# Antibody Fv variants against a DUF1508 domain-containing protein

Target, a DUF1508 domain-containing protein from Marinilabiliaceae: MKFVISKKSEGAYQFFLKNAENKPVLWSPRFATKNQCLDGIAHLRRHVQAEPTFDKWQTDSGRYVFHLKSNDGHLLAMSAPFGSKFECVRHISEVKENISSEIEGDVSY

Starting Fv, with heavy (HC) and light (LC) chains each numbered sequentially: VH: QVQLQESGPGLVKPSQTLSLTCSFSGFSDPDEINIIGWIRQPSGKGLEWLAHIDDEGNKHYNPSLKSRLTISKDTSKNQVSLKITSVTAADTAVYFCAHIVSPDGALGYWGQGTLVTVSS VL: DIQMTQSTSSLSASVGDRVTITCRASQSVKSMLNWYQQKPGKAVKLLIYYANILESGVPSRFSGSGSGTDYTLTISSLQQEDFATYFCQQSFSSPYTFGQGTKLEIK

Folding the sequences together gives this model.
Amino acid sequence: MKFVISKKSEGAYQFFLKNAENKPVLWSPRFATKNQCLDGIAHLRRHVQAEPTFDKWQTDSGRYVFHLKSNDGHLLAMSAPFGSKFECVRHISEVKENISSEIEGDVSY
Amino acid sequence: QVQLQESGPGLVKPSQTLSLTCSFSGFSDPDEINIIGWIRQPSGKGLEWLAHIDDEGNKHYNPSLKSRLTISKDTSKNQVSLKITSVTAADTAVYFCAHIVSPDGALGYWGQGTLVTVSS
Amino acid sequence: DIQMTQSTSSLSASVGDRVTITCRASQSVKSMLNWYQQKPGKAVKLLIYYANILESGVPSRFSGSGSGTDYTLTISSLQQEDFATYFCQQSFSSPYTFGQGTKLEIK
Repeated sequence: MKFVISKKSEGAYQFFLKNAENKPVLWSPRFATKNQCLDGIAHLRRHVQAEPTFDKWQTDSGRYVFHLKSNDGHLLAMSAPFGSKFECVRHISEVKENISSEIEGDVSY
Repeated sequence: QVQLQESGPGLVKPSQTLSLTCSFSGFSDPDEINIIGWIRQPSGKGLEWLAHIDDEGNKHYNPSLKSRLTISKDTSKNQVSLKITSVTAADTAVYFCAHIVSPDGALGYWGQGTLVTVSS
Repeated sequence: DIQMTQSTSSLSASVGDRVTITCRASQSVKSMLNWYQQKPGKAVKLLIYYANILESGVPSRFSGSGSGTDYTLTISSLQQEDFATYFCQQSFSSPYTFGQGTKLEIK
């Protein structure tokens, strides 16, 4: 797994956590600056390495999702929708094991 | 950079088919979920979600209107179209297209809207 | 269908006032609650998504709060440009329904 930072438009940045097949598993909120986006990754890492709570459920379409929130209730990341409960739980485990994955791309100033 | 623009007929007679087109640009991120949807607003009233379509061609309709709605996408033209059959005066509204950029489902970018009046 | 209720359809306030607009869902929407601003002749603008996240480029005087069924939009110090209609919307379950709107008028 690896973190990928994407620049949206008009100074909007978003990070993803991608699996080995280069498919997003986590989406972040949108950030105004790249540095804020990098801080978002750092915050997510600290949360998951402590005592993380994965808020998970089945959607109306029958897909399974989970969200990660900080202790003060701010959204840190949303999952992709998964076709089964098993896949959802497996991805929760993979996120925990891979939260220290490197950020793809350059180090910018 | 992300831009959406609606075009439509302005005036449509009852029982006819209303056709709308959304032209969009600035969606260059391949990791982005690109869902284009249609929302309408009758004069002095609230907003009503109508339909959306994604990059894979999956279509979703408001169940109360599903029998009258058709959404389609022309990837080569960067256009999404909406058709509403058998229109009545109740279909008089401003029609917006909008873009959902992530799983949160929020409508991040909206067009200016186009007024469609159904009148004989 | 999840019904979204904004109990106040019109609200009058003065520049500098603290304004709160409420939105109630008929069932929990798990914080998948968005706020939009509509001004005549302009595109609708996303202000807040996921109940409390400020969209990029939106002034910090706007904030969102709430969970479950009860949500609020707050403008901490009303400005002249904030005269608009404000809508909540749930994005939890299709159809993705909107509140009826709250028109904010300046005294």

All structures and outcomes below were predicted by a structural model and, though plausible, have not been verified by measurement.

## HC I to Y at 33 and P to W at 103

The first mutant combined I to Y at HC position 33 with P to W at HC position 103, both of which had rested against target W27. It ranked worse than the starting Fv, which remained the template. No reliable pose emerged, but two aromatic rings may have crowded this patch.

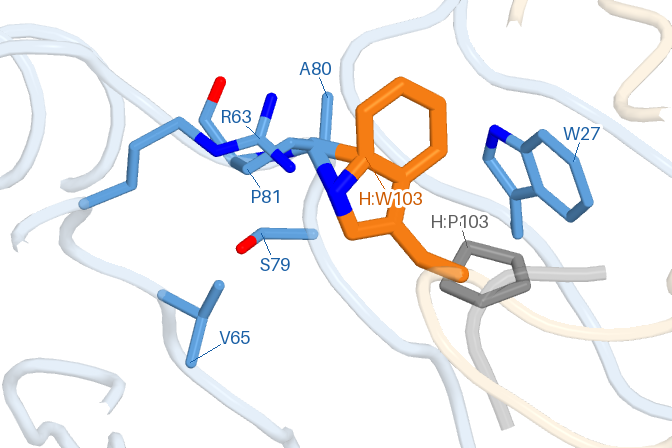
HC P to W at position 103 is shown near target W27, R63 and V65, with the old side chain gray, the new one orange and target residues blue. Throughout, dashed lines are the polar contacts of just the one model drawn; some don't hold up in repeat predictions, and the text doesn't count them.

## HC D to N at 31

The swap of D to N at HC position 31 neutralized a residue that touched target F16 and formed a salt bridge with target K18. Predicted affinity was essentially unchanged, and the template was kept. The asparagine touched both residues and hydrogen-bonded to target S6 and K18, perhaps offsetting the lost charge pair.

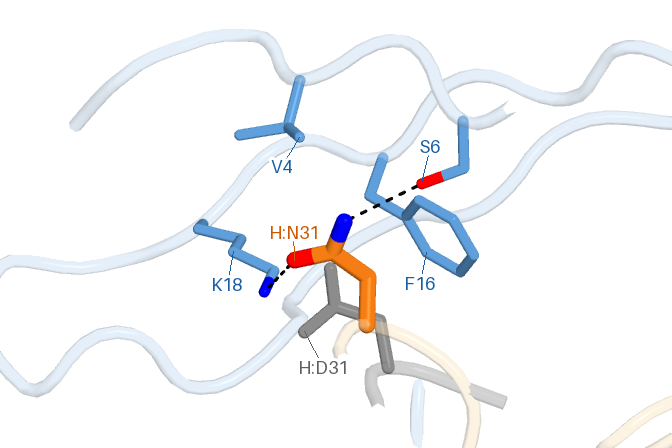
HC D to N at position 31 is shown with target S6, F16 and K18.

## HC V to G at 101 and LC Y to A at 50

V to G at HC position 101 removed a side chain lying against target R30, while Y to A at LC position 50 removed a ring contacting target H67, K69 and L75. The modelled interface deteriorated sharply. The mutant could not be placed with confidence; lost packing at either site could have been responsible.

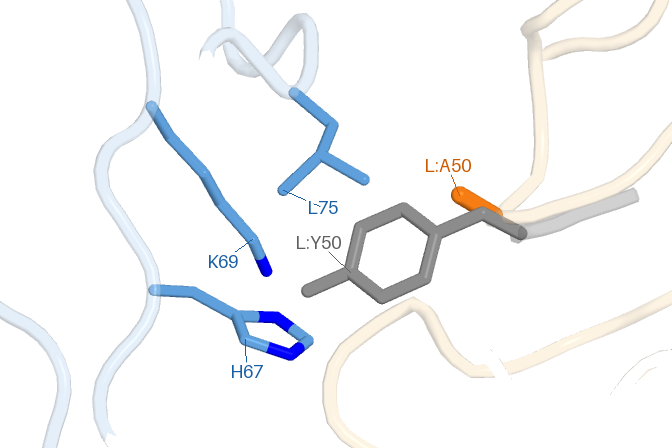
LC Y to A at position 50 is shown with target H67, K69 and L75.

## LC K to R at 30

K to R at LC position 30 replaced a lysine that paired with target D55 and leaned on target W57. Predicted affinity rose, and this mutant became the template. Arginine kept both interactions, its flat guanidinium group possibly suiting the carboxylate and indole better. Elsewhere, HC V2 and S28 gained backbone hydrogen bonds to target E10 and S9, while HC D31 and I33 lost packing, so the cause may not have been purely local.

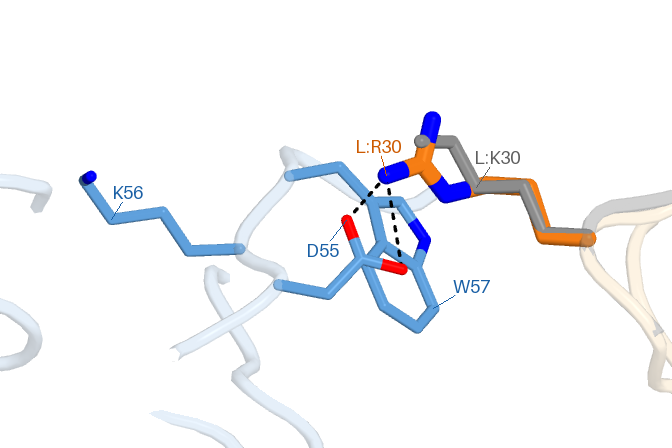
LC K to R at position 30 is shown with target D55 and W57.

## HC H to R at 60

H to R at HC position 60 altered a residue with no consistent target contact. The predicted effect was neutral, so the swap was not retained. Arginine formed a salt bridge with target D60 and touched target S61, but other contacts shifted, and losses at target S9 and E10 may have cancelled any benefit.

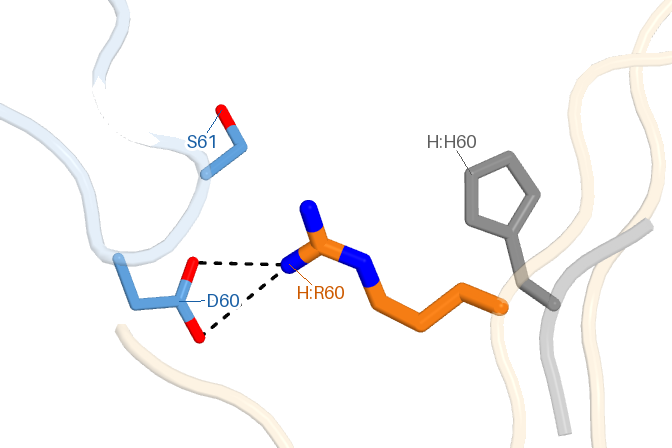
HC H to R at position 60 is shown with target D60 and S61.

## HC D to N at 31 and V to G at 101

This mutant paired D to N at HC position 31, which by now lacked a stable contact, with V to G at HC position 101, which touched target R30. It ranked better, and both swaps entered the template. The asparagine lay against target F16 and P24, hydrogen-bonded to target K18 and made a backbone hydrogen bond with target W27, which the glycine only grazed. HC D29 and P30 also reached target Y109, suggesting that the loop had resettled. Neither swap was tested alone on this template.

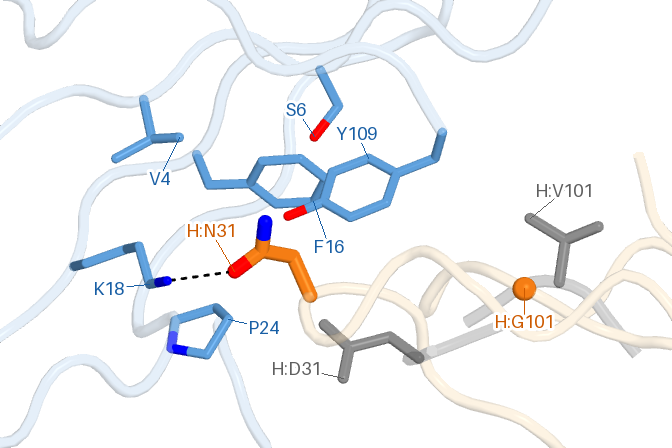
HC D to N at position 31 and V to G at position 101 are shown with target F16, K18, P24 and Y109, the old binder overlaid on the new pose.

## HC S to W at 28 and N to T at 31

S to W at HC position 28, beside target Y109, accompanied N to T at HC position 31, which engaged target F16, K18, P24 and W27. Predicted affinity fell. Tryptophan found no lasting partner, threonine held only target K18 and P24, and HC D29 lost its salt bridge to target K8. Either swap could have displaced the loop.

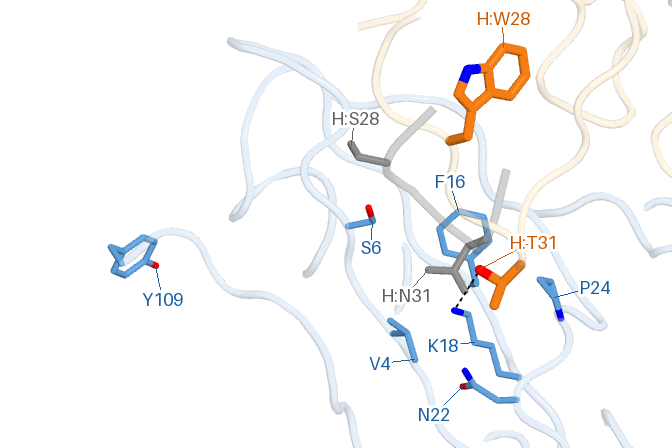
HC S to W at position 28 and N to T at position 31 are shown with target K18, P24 and Y109.

## HC S to Y at 28

S to Y at HC position 28 enlarged the residue resting on target Y109. The predicted effect was negative. The new ring merely brushed that partner, suggesting that a small side chain fitted here better than an aromatic one.

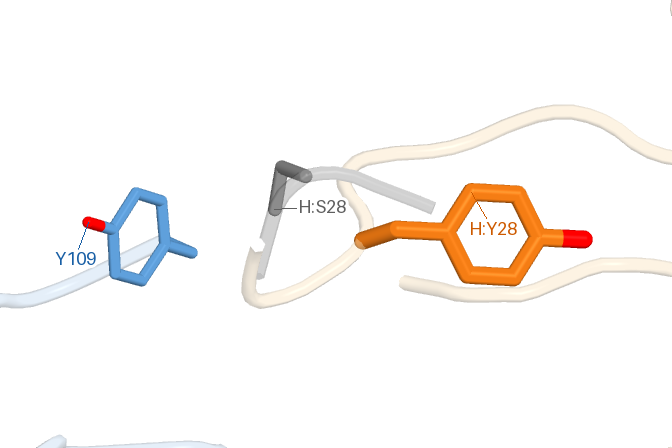
HC S to Y at position 28 is shown with target Y109.

## HC N to W at 31

N to W at HC position 31 replaced the residue contacting target F16, K18, P24 and W27. The mutant ranked far worse. Its pose was uncertain, but an indole was probably too bulky and could not reproduce the amide's hydrogen bonding.

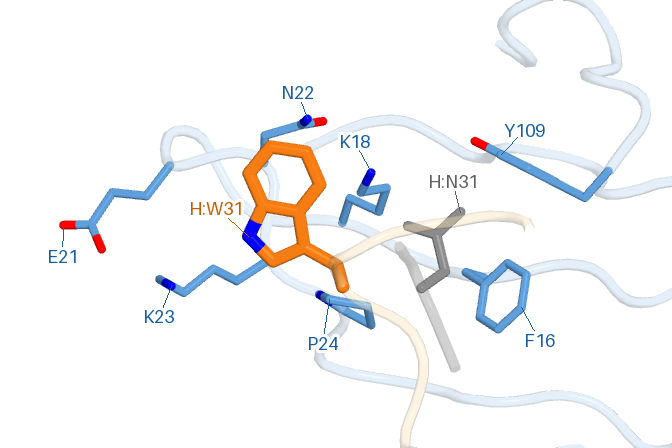
HC N to W at position 31 is shown with target F16, K18 and P24, the mutant overlaid on the template's pose.

## LC Y to P at 50

Y to P at LC position 50 removed a hydrogen bond to target H67 and packing against target H67, K69 and L75. Predicted affinity fell steeply, and no dependable pose was obtained. Loss of the ring, shared with the earlier alanine mutant, was a likely cause, although proline may also have distorted the backbone.

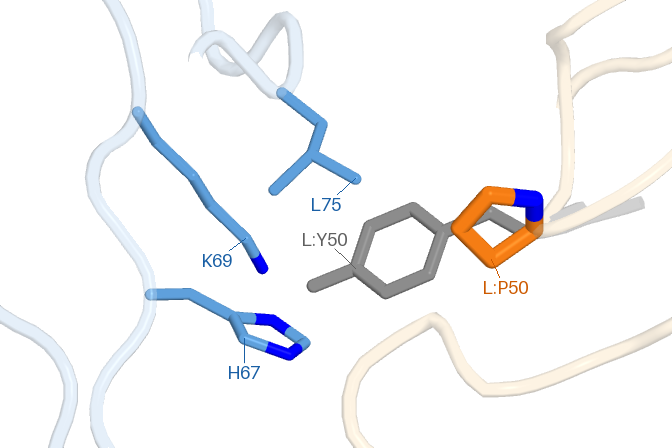
LC Y to P at position 50 is shown with target H67, K69 and L75.

## HC H to R at 60 and LC S to T at 94

H to R at HC position 60, which had no regular partner, was combined with S to T at LC position 94, which made a backbone hydrogen bond with target D60. The modelled interface improved, and both swaps were carried forward. Arginine formed a salt bridge with target D60, while threonine kept the backbone bond and added one through its hydroxyl. Since arginine alone had been neutral on an earlier template, the gain may have come from threonine or from the pair.

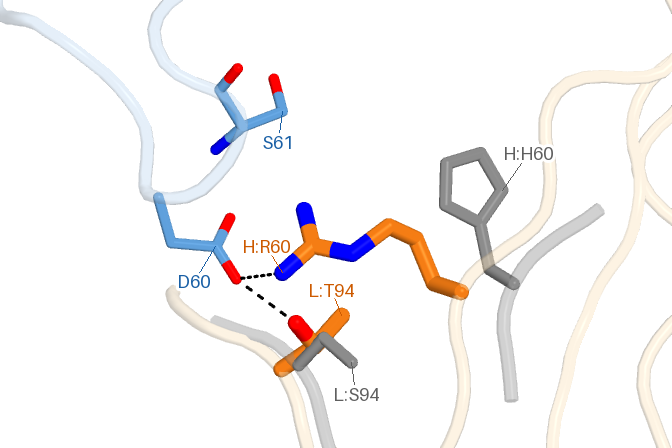
HC H to R at position 60 and LC S to T at position 94 are shown with target D60 and S61.

## HC E to D at 32 and G to S at 101

E to D at HC position 32 shortened an acid paired with target K8, and G to S at HC position 101 changed a residue grazing target W27. The predicted effect was positive, making this mutant the template. Aspartate preserved the salt bridge, and serine lightly touched target W27 and R30. These nearly unchanged contacts did not explain the gain.

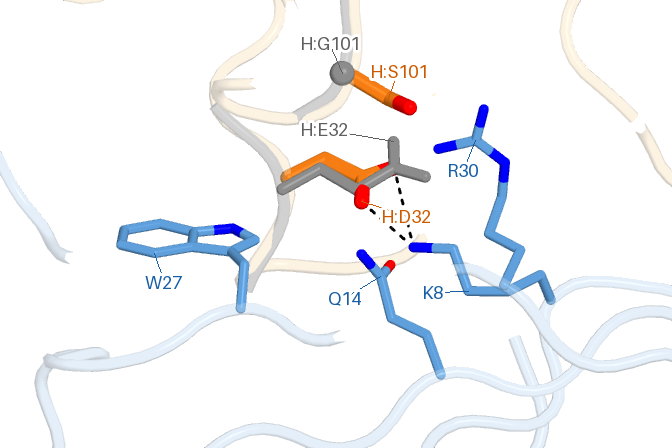
HC E to D at position 32 and G to S at position 101 are shown with target K8, W27 and R30.

## LC R to L at 30 and E to P at 55

R to L at LC position 30 replaced the partner of target D55 and W57, and E to P at LC position 55 replaced an acid paired with target R30. The mutant ranked far worse and had no trustworthy pose. Removing both salt bridges plausibly contributed, but the swaps' effects could not be separated.

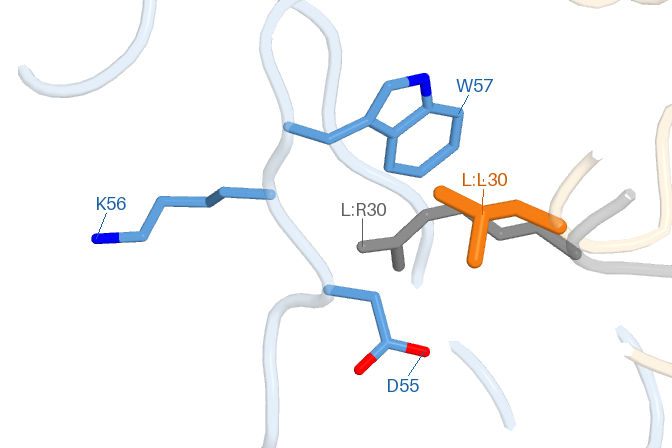
LC R to L at position 30 is shown with target D55 and W57.

## LC R to G at 30

R to G at LC position 30 deleted the side chain spanning target D55 and W57. The predicted effect was strongly negative. Glycine only skimmed target W57 and H67, and HC R60 lost its salt bridge to target D60. The site apparently needed a long, positively charged residue.

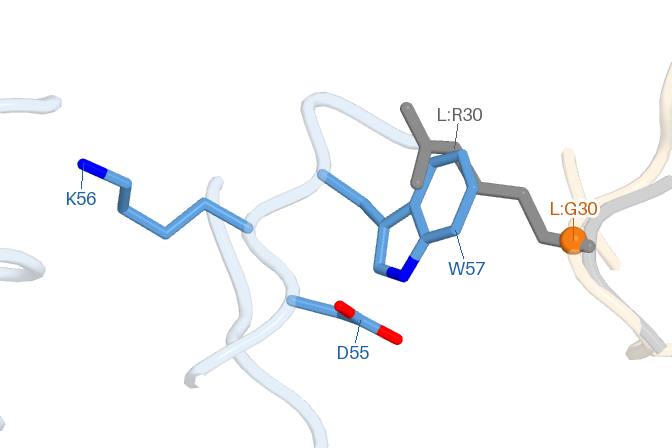
LC R to G at position 30 is shown with target D55 and W57.

## LC E to Q at 55

E to Q at LC position 55 neutralized a salt-bridge partner of target R30. The mutant ranked about the same, and the template kept glutamate. Glutamine hydrogen-bonded to the same arginine, which seemed an adequate substitute.

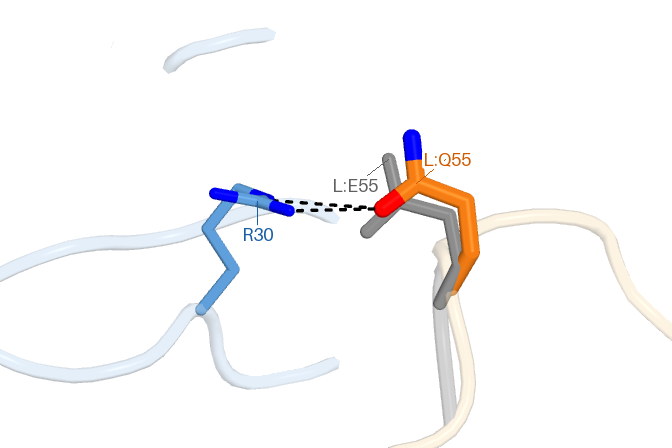
LC E to Q at position 55 is shown with target R30.

## LC Y to Q at 49 and E to Q at 55

Y to Q at LC position 49 was combined with E to Q at LC position 55. The framework tyrosine had lain along target R30 and hydrogen-bonded to its backbone, while the glutamate paired with its charge. The modelled interface deteriorated. Neither glutamine held a contact, and HC S102 and D104 lost their bonds to target Q14 and R30, respectively. Because the swap at 55 was neutral alone, losing the tyrosine was the likely cause, by itself or in combination.

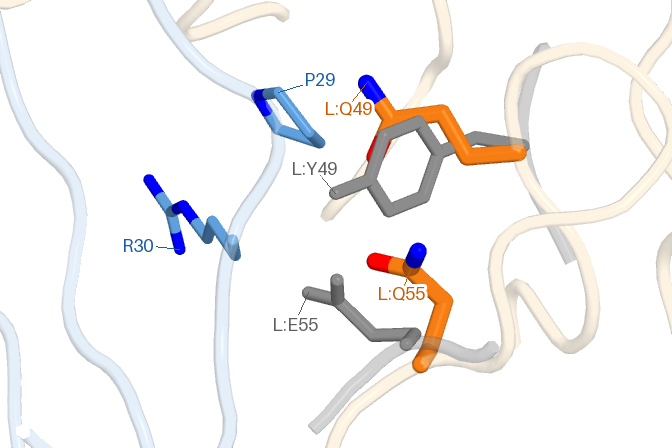
LC Y to Q at position 49 and E to Q at position 55 are shown with target P29 and R30.

## HC N to V at 31 and S to Y at 102

N to V at HC position 31, the partner of target F16, K18, P24 and W27, came with S to Y at HC position 102, which hydrogen-bonded to target Q14. Predicted affinity fell sharply. Valine touched target F16 and K18 without hydrogen bonding, and tyrosine made only glancing contact with target Q14 and R30. Lost polar bonds at either site may have been responsible.

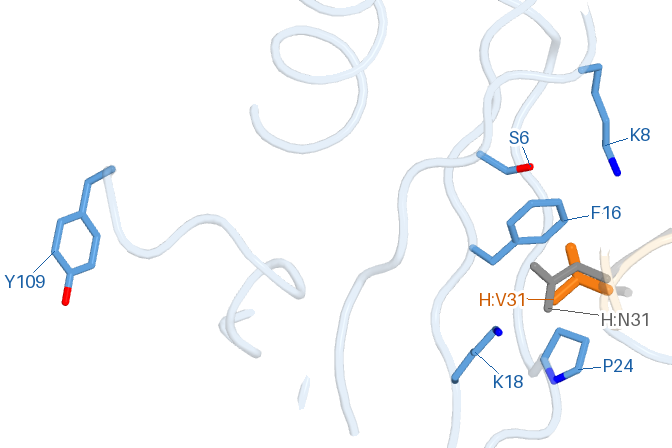
HC N to V at position 31 is shown with target F16, K18 and P24.

## HC P to N at 30 and S to I at 102

P to N at HC position 30, which rested on target Y109, was paired with S to I at HC position 102, the hydrogen-bond partner of target Q14. The mutant ranked far worse. Asparagine scarcely reached target K18 and N22, while isoleucine lay against target W27. HC S101 gained a hydrogen bond to target R30, but HC D29 lost target S6, K8 and Y109. A loop loosened by losing proline, the missing serine hydroxyl, or both could explain the decline.

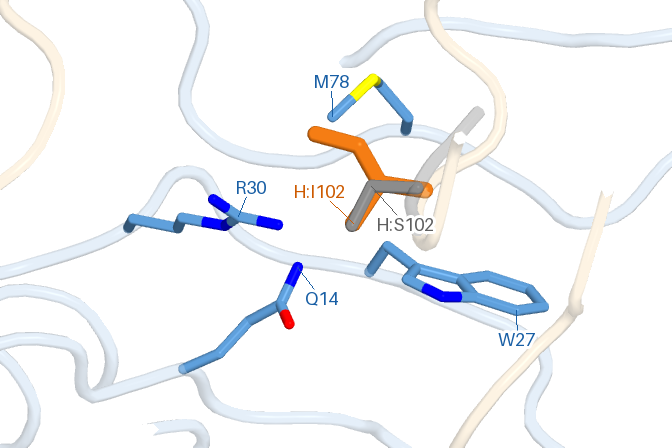
HC S to I at position 102 is shown with target Q14, W27 and R30.

## The final template and what the predictions favored

The best design carried HC N31, D32, R60 and S101 with LC R30 and T94. It ranked far better than the starting Fv, and its interface was modelled with confidence.

Final sequence: VH: QVQLQESGPGLVKPSQTLSLTCSFSGFSDPNDINIIGWIRQPSGKGLEWLAHIDDEGNKRYNPSLKSRLTISKDTSKNQVSLKITSVTAADTAVYFCAHISSPDGALGYWGQGTLVTVSS VL: DIQMTQSTSSLSASVGDRVTITCRASQSVRSMLNWYQQKPGKAVKLLIYYANILESGVPSRFSGSGSGTDYTLTISSLQQEDFATYFCQQSFSTPYTFGQGTKLEIK

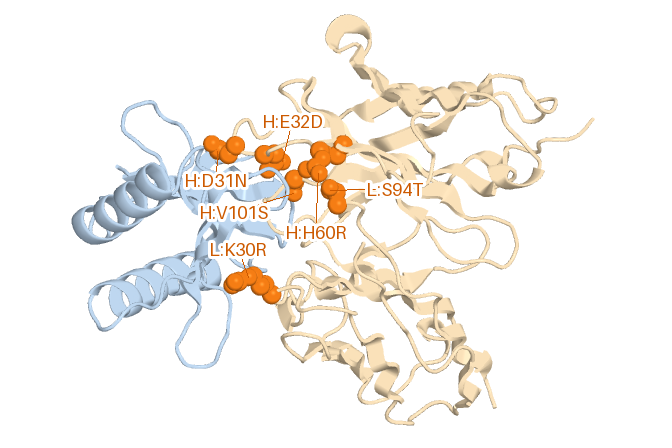
The final complex is shown with the target pale blue, the binder pale orange and side chains that differ from the start as orange spheres.

The predictions favored complementary charges: acidic HC D29 and D32 at target K8, HC D104 at target R30, and a long cation, preferably arginine, at LC position 30 against target D55 and W57. Target D60 was best served by HC R60 together with LC T94. LC position 55 accepted either an acid or its amide.

Aromatic rings were favored at LC Y49, against target R30, and LC Y50, against target H67, K69 and L75. The HC loops instead suited compact residues: polar S28, N31, S101 and S102, with P30 against target Y109 and I33 and P103 against target W27. Several of these preferences rested only on paired swaps.

The predictions argued against aromatic bulk at HC positions 28 and 31, removing either of those LC tyrosines, and stripping the basic side chain from LC position 30. Less certainly, they also disfavored larger residues at HC positions 33, 102 and 103.